The target is the lichenan-specific phosphotransferase enzyme IIB component from Listeria.

Target sequence: MKKIMLICSAGMSSSLLVKKMLEASSKRGLDTEVLAVAEADVHKHVQNTDAVLLAPQVRFLAKNLKRKLEPQGIPVEIIDSIDFGTMDGDKVLNQAINMMQADN

Starting minibinder: SKKEELKRVYEDKKSKLIKFNSDAAFFIIDIQKELVKLFVKGERENLIELIDELEKFLKKANLKKEIKELSEDFLKILKELM

All structures and binding effects here are predicted by computation, not measured in a laboratory.

## Mutant 1

Problem: Up, down or flat: how does swapping binder phenylalanine 27 to aspartate affect predicted binding against the starting design, our first reference?

Solution: Down, sharply. Phe27, in helix 2, lies against target Pro56, Gln57, Ser81, Phe84 and Gly85, whereas the mutant cannot be placed reliably. A short, charged side chain probably suits this largely nonpolar patch poorly.

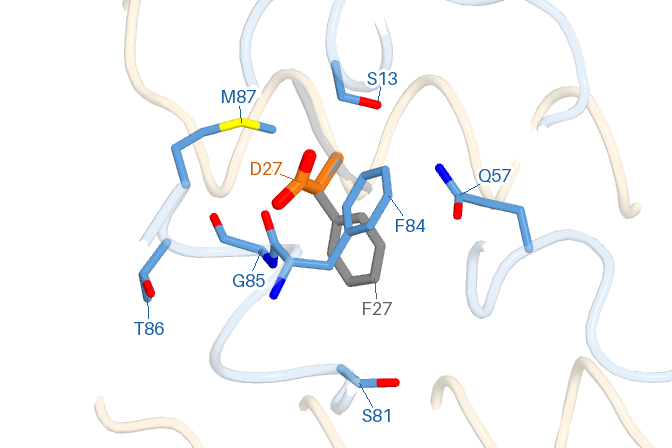
Phenylalanine 27 (gray) to aspartate (orange), overlaid on the reference pose near target Gln57, Phe84 and Gly85 (blue). Dashes in these pictures mark polar contacts in a single prediction; the text counts only contacts that most of the models share.

## Mutant 2

Problem: Comment on whether binder glutamate 53 to histidine favours or disfavours predicted binding.

Solution: It disfavours binding. Glu53, in helix 3, forms a salt bridge with target Arg59 and a hydrogen bond with target Ser81. Histidine hydrogen-bonds to both, so the missing charge pair is the likely cost. Binder Phe27 also loses touch with Ser81.

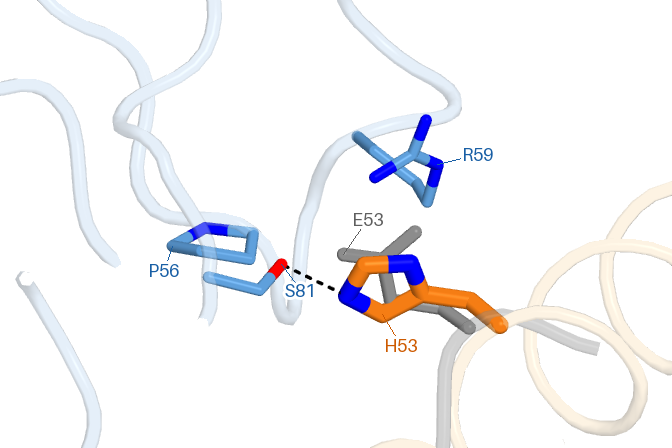
Glutamate 53 to histidine, beside target Pro56, Arg59 and Ser81.

## Mutant 3

Problem: In the model, do binder phenylalanine 27 to threonine and phenylalanine 57 to tyrosine tighten or loosen the complex?

Solution: They loosen it greatly, leaving no dependable arrangement. In the reference, Phe57 in helix 3 covers target Ser81, Ile82 and Gly85. Neither swap is isolated, but mutant 1 casts suspicion on losing the ring at 27.

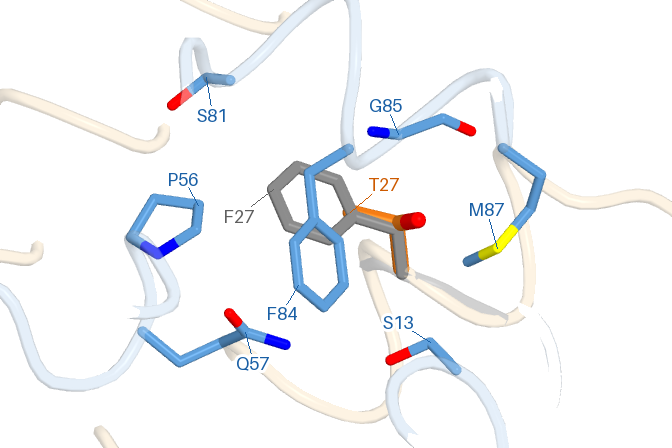
Phenylalanine 27 to threonine, overlaid on the reference pose near target Pro56, Gln57 and Phe84.

## Mutant 4

Problem: Does predicted binding go up, go down or stay flat with binder leucine 38 to serine and phenylalanine 57 to tyrosine?

Solution: Far down, with no trustworthy docking. Leu38, in helix 2, rests on target Phe60 in the reference. Small, polar serine may forfeit that hydrophobic contact, though this pair cannot separate the two swaps.

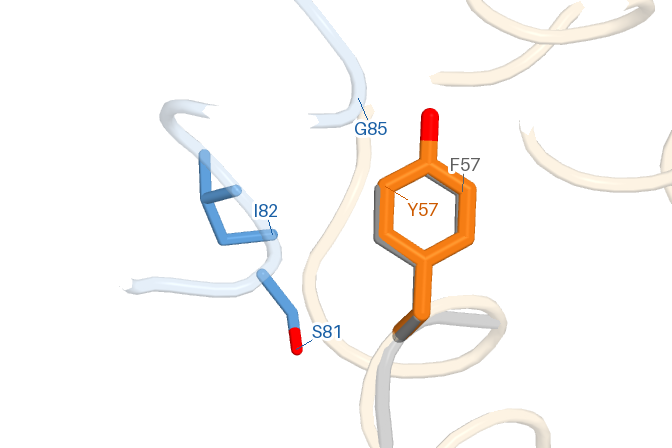
Phenylalanine 57 to tyrosine, beside target Ser81, Ile82 and Gly85.

## Mutant 5

Problem: Do binder lysine 33 to methionine and lysine 60 to arginine favour or disfavour predicted binding?

Solution: They favour it, and both enter the reference. In helix 2, Lys33 has no stable partner, while methionine grazes target Ser9 and Ala10. In helix 3, Arg60 keeps lysine's contact with target Ile82. Either the added nonpolar surface or arginine's broader charged group could help.

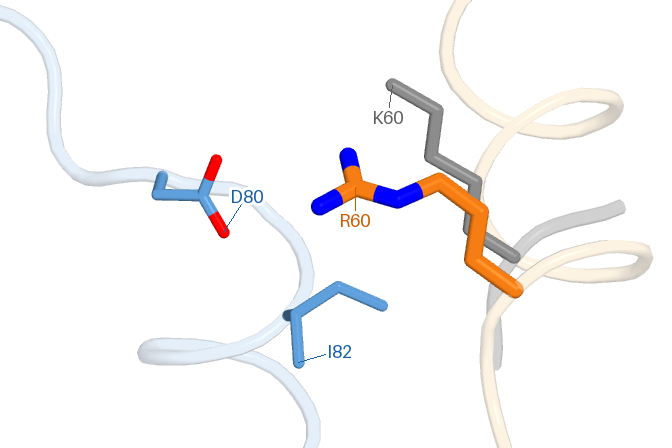
Lysine 60 to arginine, beside target Asp80 and Ile82.

## Mutant 6

Problem: Do binder aspartate 30 to tyrosine and glutamate 53 to aspartate tighten or loosen the modelled complex?

Solution: They loosen it severely, and its geometry becomes uncertain. Asp30, in helix 2, normally nestles against target Gly11 and hydrogen-bonds to the backbone and side chain of target Ser13. Tyrosine may be too bulky there, and shortening residue 53 may add to the loss.

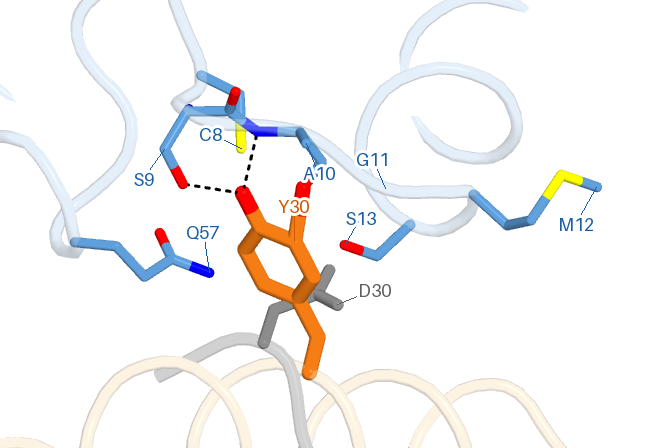
Aspartate 30 to tyrosine, beside target Gly11, Met12 and Ser13.

## Mutant 7

Problem: Answer up, down or flat: how does binder glutamate 34 to lysine affect predicted binding?

Solution: Down, steeply. Glu34, in helix 2, fits against target Ser9, Gln57 and Val58. Lysine instead meets target Phe60 and forms a salt bridge with target Glu39, while binder Phe27 loses target Ser81. The new charge pair apparently cannot replace the original fit.

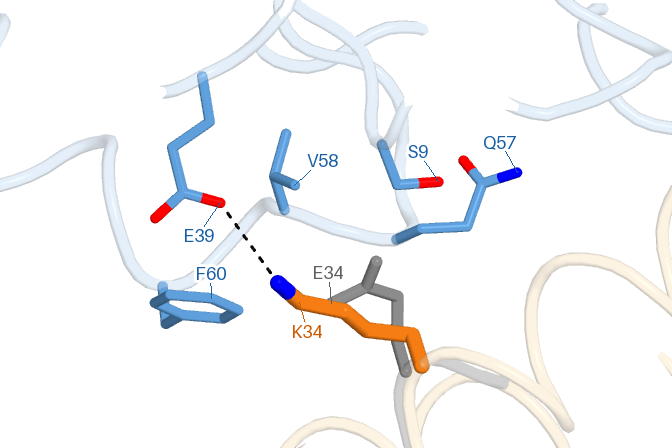
Glutamate 34 to lysine, among target Ser9, Glu39, Gln57, Val58 and Phe60.

## Mutant 8

Problem: Comment on whether binder aspartate 23 to asparagine with phenylalanine 26 to tyrosine favours or disfavours predicted binding.

Solution: It does neither, so the reference stands. Both helix 2 swaps roughly preserve shape, and residues 23 and 26 still touch target Met87 and Met12, respectively.

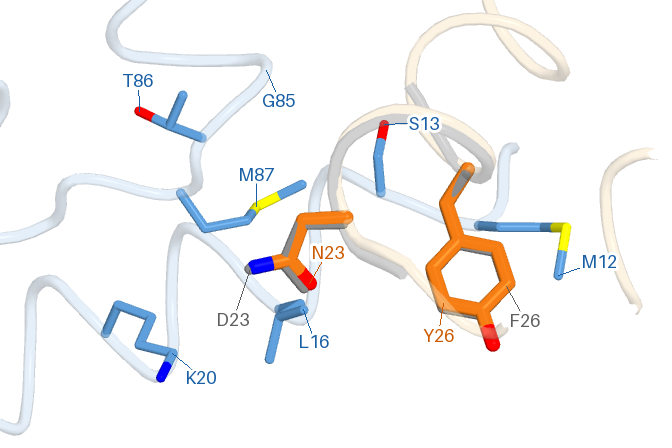
Aspartate 23 to asparagine and phenylalanine 26 to tyrosine, near target Met12 and Met87.

## Mutant 9

Problem: In the model, do binder isoleucine 31 to valine and leucine 50 to proline tighten or loosen the complex?

Solution: They loosen it greatly. Contact with target Gln57 grows at binder position 31, fades at 50 and disappears at Phe27. Binder Ala24 loses its backbone hydrogen bond to target Gly85, and binder Glu34 leaves target Ser9. Proline may distort helix 3, which would explain such scattered losses.

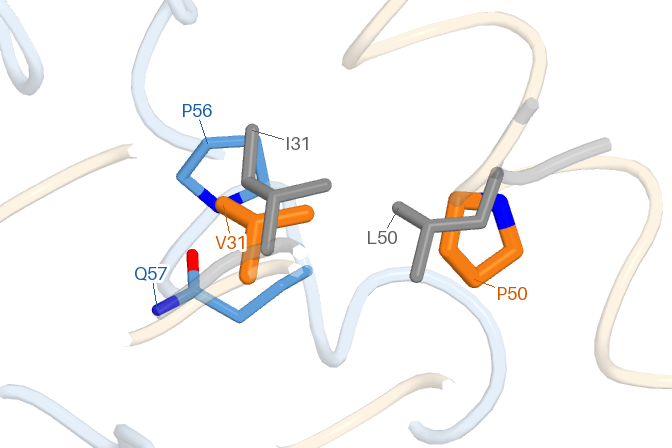
Leucine 50 to proline and isoleucine 31 to valine, beside target Pro56 and Gln57.

## Mutant 10

Problem: Up, down or flat: where do binder leucine 35 to isoleucine and phenylalanine 57 to tyrosine take predicted binding?

Solution: Up, and both swaps join the reference. Residue 35, in helix 2, has no lasting target contact either way, and Tyr57 still covers target Ser81, Ile82 and Gly85, so contacts leave the gain unexplained. Tyrosine's acceptance here suggests that Thr27 and Ser38 drive the losses in mutants 3 and 4.

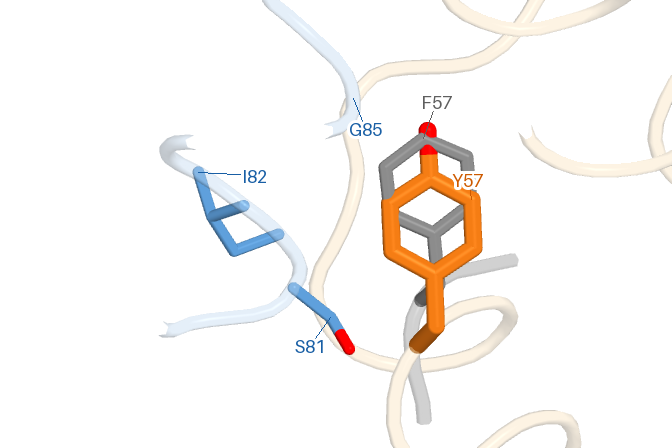
Phenylalanine 57 to tyrosine, beside target Ser81, Ile82 and Gly85.

## Mutant 11

Problem: Do binder isoleucine 18 to asparagine and tyrosine 57 to methionine favour or disfavour predicted binding?

Solution: They strongly disfavour it. Residue 18, in helix 1, releases target Met12, and residue 57 retains only target Gly85. Binder Ala24, Phe27 and Arg60 also lose, respectively, the hydrogen bond to target Gly85, the contact with Ser81 and a salt bridge to Asp80. Reduced hydrophobic packing at either swapped site could unsettle the interface.

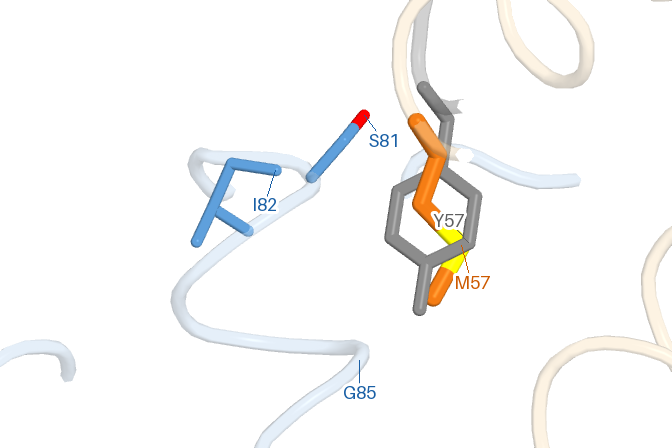
Tyrosine 57 to methionine, beside target Ser81, Ile82 and Gly85.

## Mutant 12

Problem: Is the modelled complex tighter or looser with binder lysine 14 to histidine and glutamate 53 to aspartate?

Solution: Much looser. Residue 14, in helix 1, gives up a faint contact with target Met12. Asp53 keeps the salt bridge to target Arg59 but misses target Ser81, and binder Glu49 loses its own bridge to Arg59. Aspartate's shorter reach may strain this network.

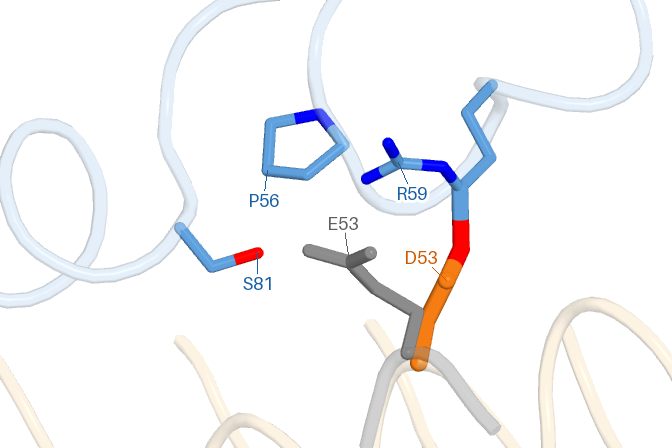
Glutamate 53 to aspartate, beside target Pro56, Arg59 and Ser81.

## Mutant 13

Problem: Is predicted binding up, down or flat with binder asparagine 46 to aspartate and glutamate 53 to aspartate?

Solution: Far down, and the contacts do not show why. In helix 3, Asp46 still touches target Phe60, Asp53 holds target Arg59 and Ser81, and Leu50 even gains Arg59. All three mutants containing Asp53 fare badly, though none tests it alone.

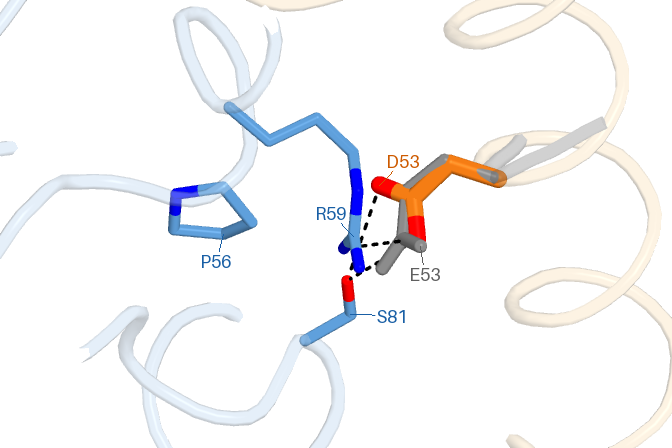
Glutamate 53 to aspartate, near target Pro56, Arg59 and Ser81.

## Mutant 14

Problem: Comment on whether binder aspartate 23 to asparagine alone favours or disfavours predicted binding.

Solution: It does neither and is not kept. Both side chains lean on target Met87, suggesting that the charge matters little.

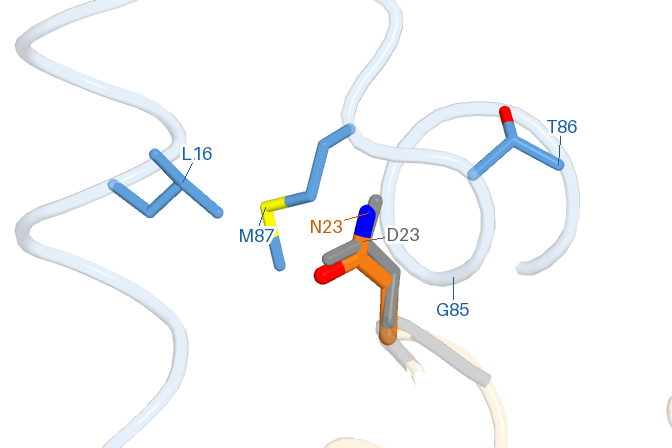
Aspartate 23 to asparagine, beside target Leu16, Thr86 and Met87.

## Mutant 15

Problem: In the model, do binder aspartate 23 to asparagine and aspartate 73 to glutamate tighten or loosen the complex?

Solution: Neither; it is essentially unchanged, and the reference stays. Asn23 again meets target Met87, while neither acid at 73, in helix 4, steadily engages the target.

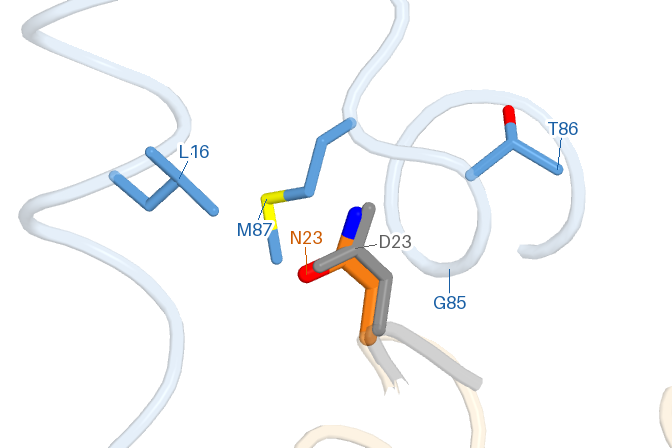
Aspartate 23 to asparagine, near target Gly85, Thr86 and Met87.

## Mutant 16

Problem: Up, down or flat: how do binder phenylalanine 27 to leucine and glutamate 34 to alanine affect predicted binding?

Solution: Down, heavily, with no reliable placement. Both swaps shrink side chains that meet target Gln57 and its neighbours. Hydrophobicity alone may be insufficient at 27, but trimming Glu34 could also explain the loss.

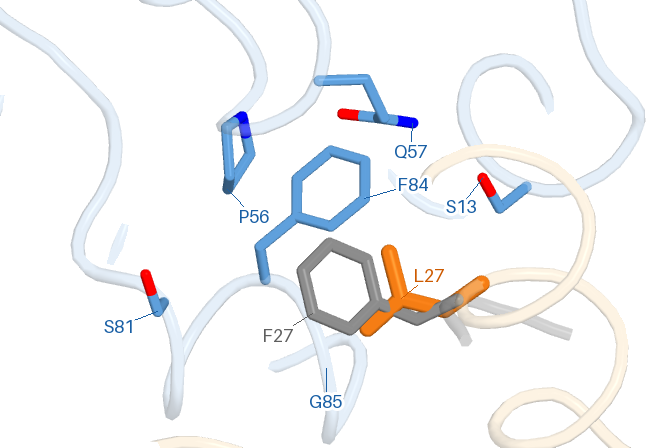
Phenylalanine 27 to leucine, beside target Pro56, Gln57 and Phe84.

## Mutant 17

Problem: Does binder isoleucine 31 to methionine favour or disfavour predicted binding?

Solution: It favours binding and joins the reference. Residue 31, in helix 2, still touches target Gln57, while binder Asp30 gains contact with Gln57 and binder Leu50 with target Arg59. Flexible, unbranched methionine may let both helices settle closer.

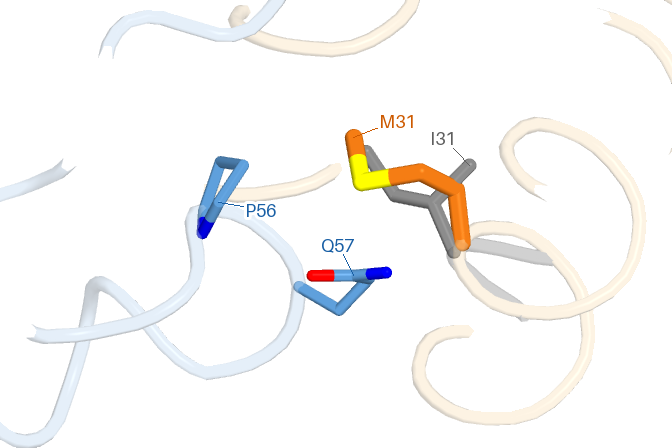
Isoleucine 31 to methionine, beside target Pro56 and Gln57.

## What the predictions favour

The best design carries Met31, Met33, Ile35, Tyr57 and Arg60, and is predicted to bind far better than the start.

Its sequence: SKKEELKRVYEDKKSKLIKFNSDAAFFIIDMQMEIVKLFVKGERENLIELIDELEKYLKRANLKKEIKELSEDFLKILKELM

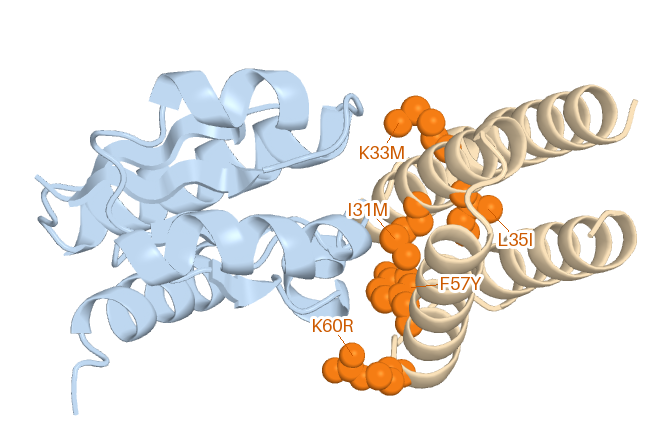
The final complex, with the target pale blue, the binder pale orange and the swapped side chains as orange spheres.

In binder helix 2, the predictions favour phenylalanine at 27 against target Pro56, Gln57 and Phe84, a small hydrogen-bond acceptor at 30 for target Ser13, and methionine at 31 and glutamate at 34 beside Gln57. Binder Leu38 supplies a hydrophobic partner for target Phe60, and the backbone of binder Ala24 bonds to target Gly85. Position 23 accepts aspartate or asparagine.

In helix 3, they favour glutamate at 53 for target Arg59 and Ser81, and an aromatic ring at 57 over target Ile82. Binder Met33 with Arg60, and Ile35 with Tyr57, are supported only as pairs.

They argue against shrinking residue 27, reversing the charge at 34 or removing it at 53. Less certainly, since these swaps come paired, they discourage bulk at 30, polar residues at 18 and 38, proline at 50, a shorter acid at 53 and losing the ring at 57.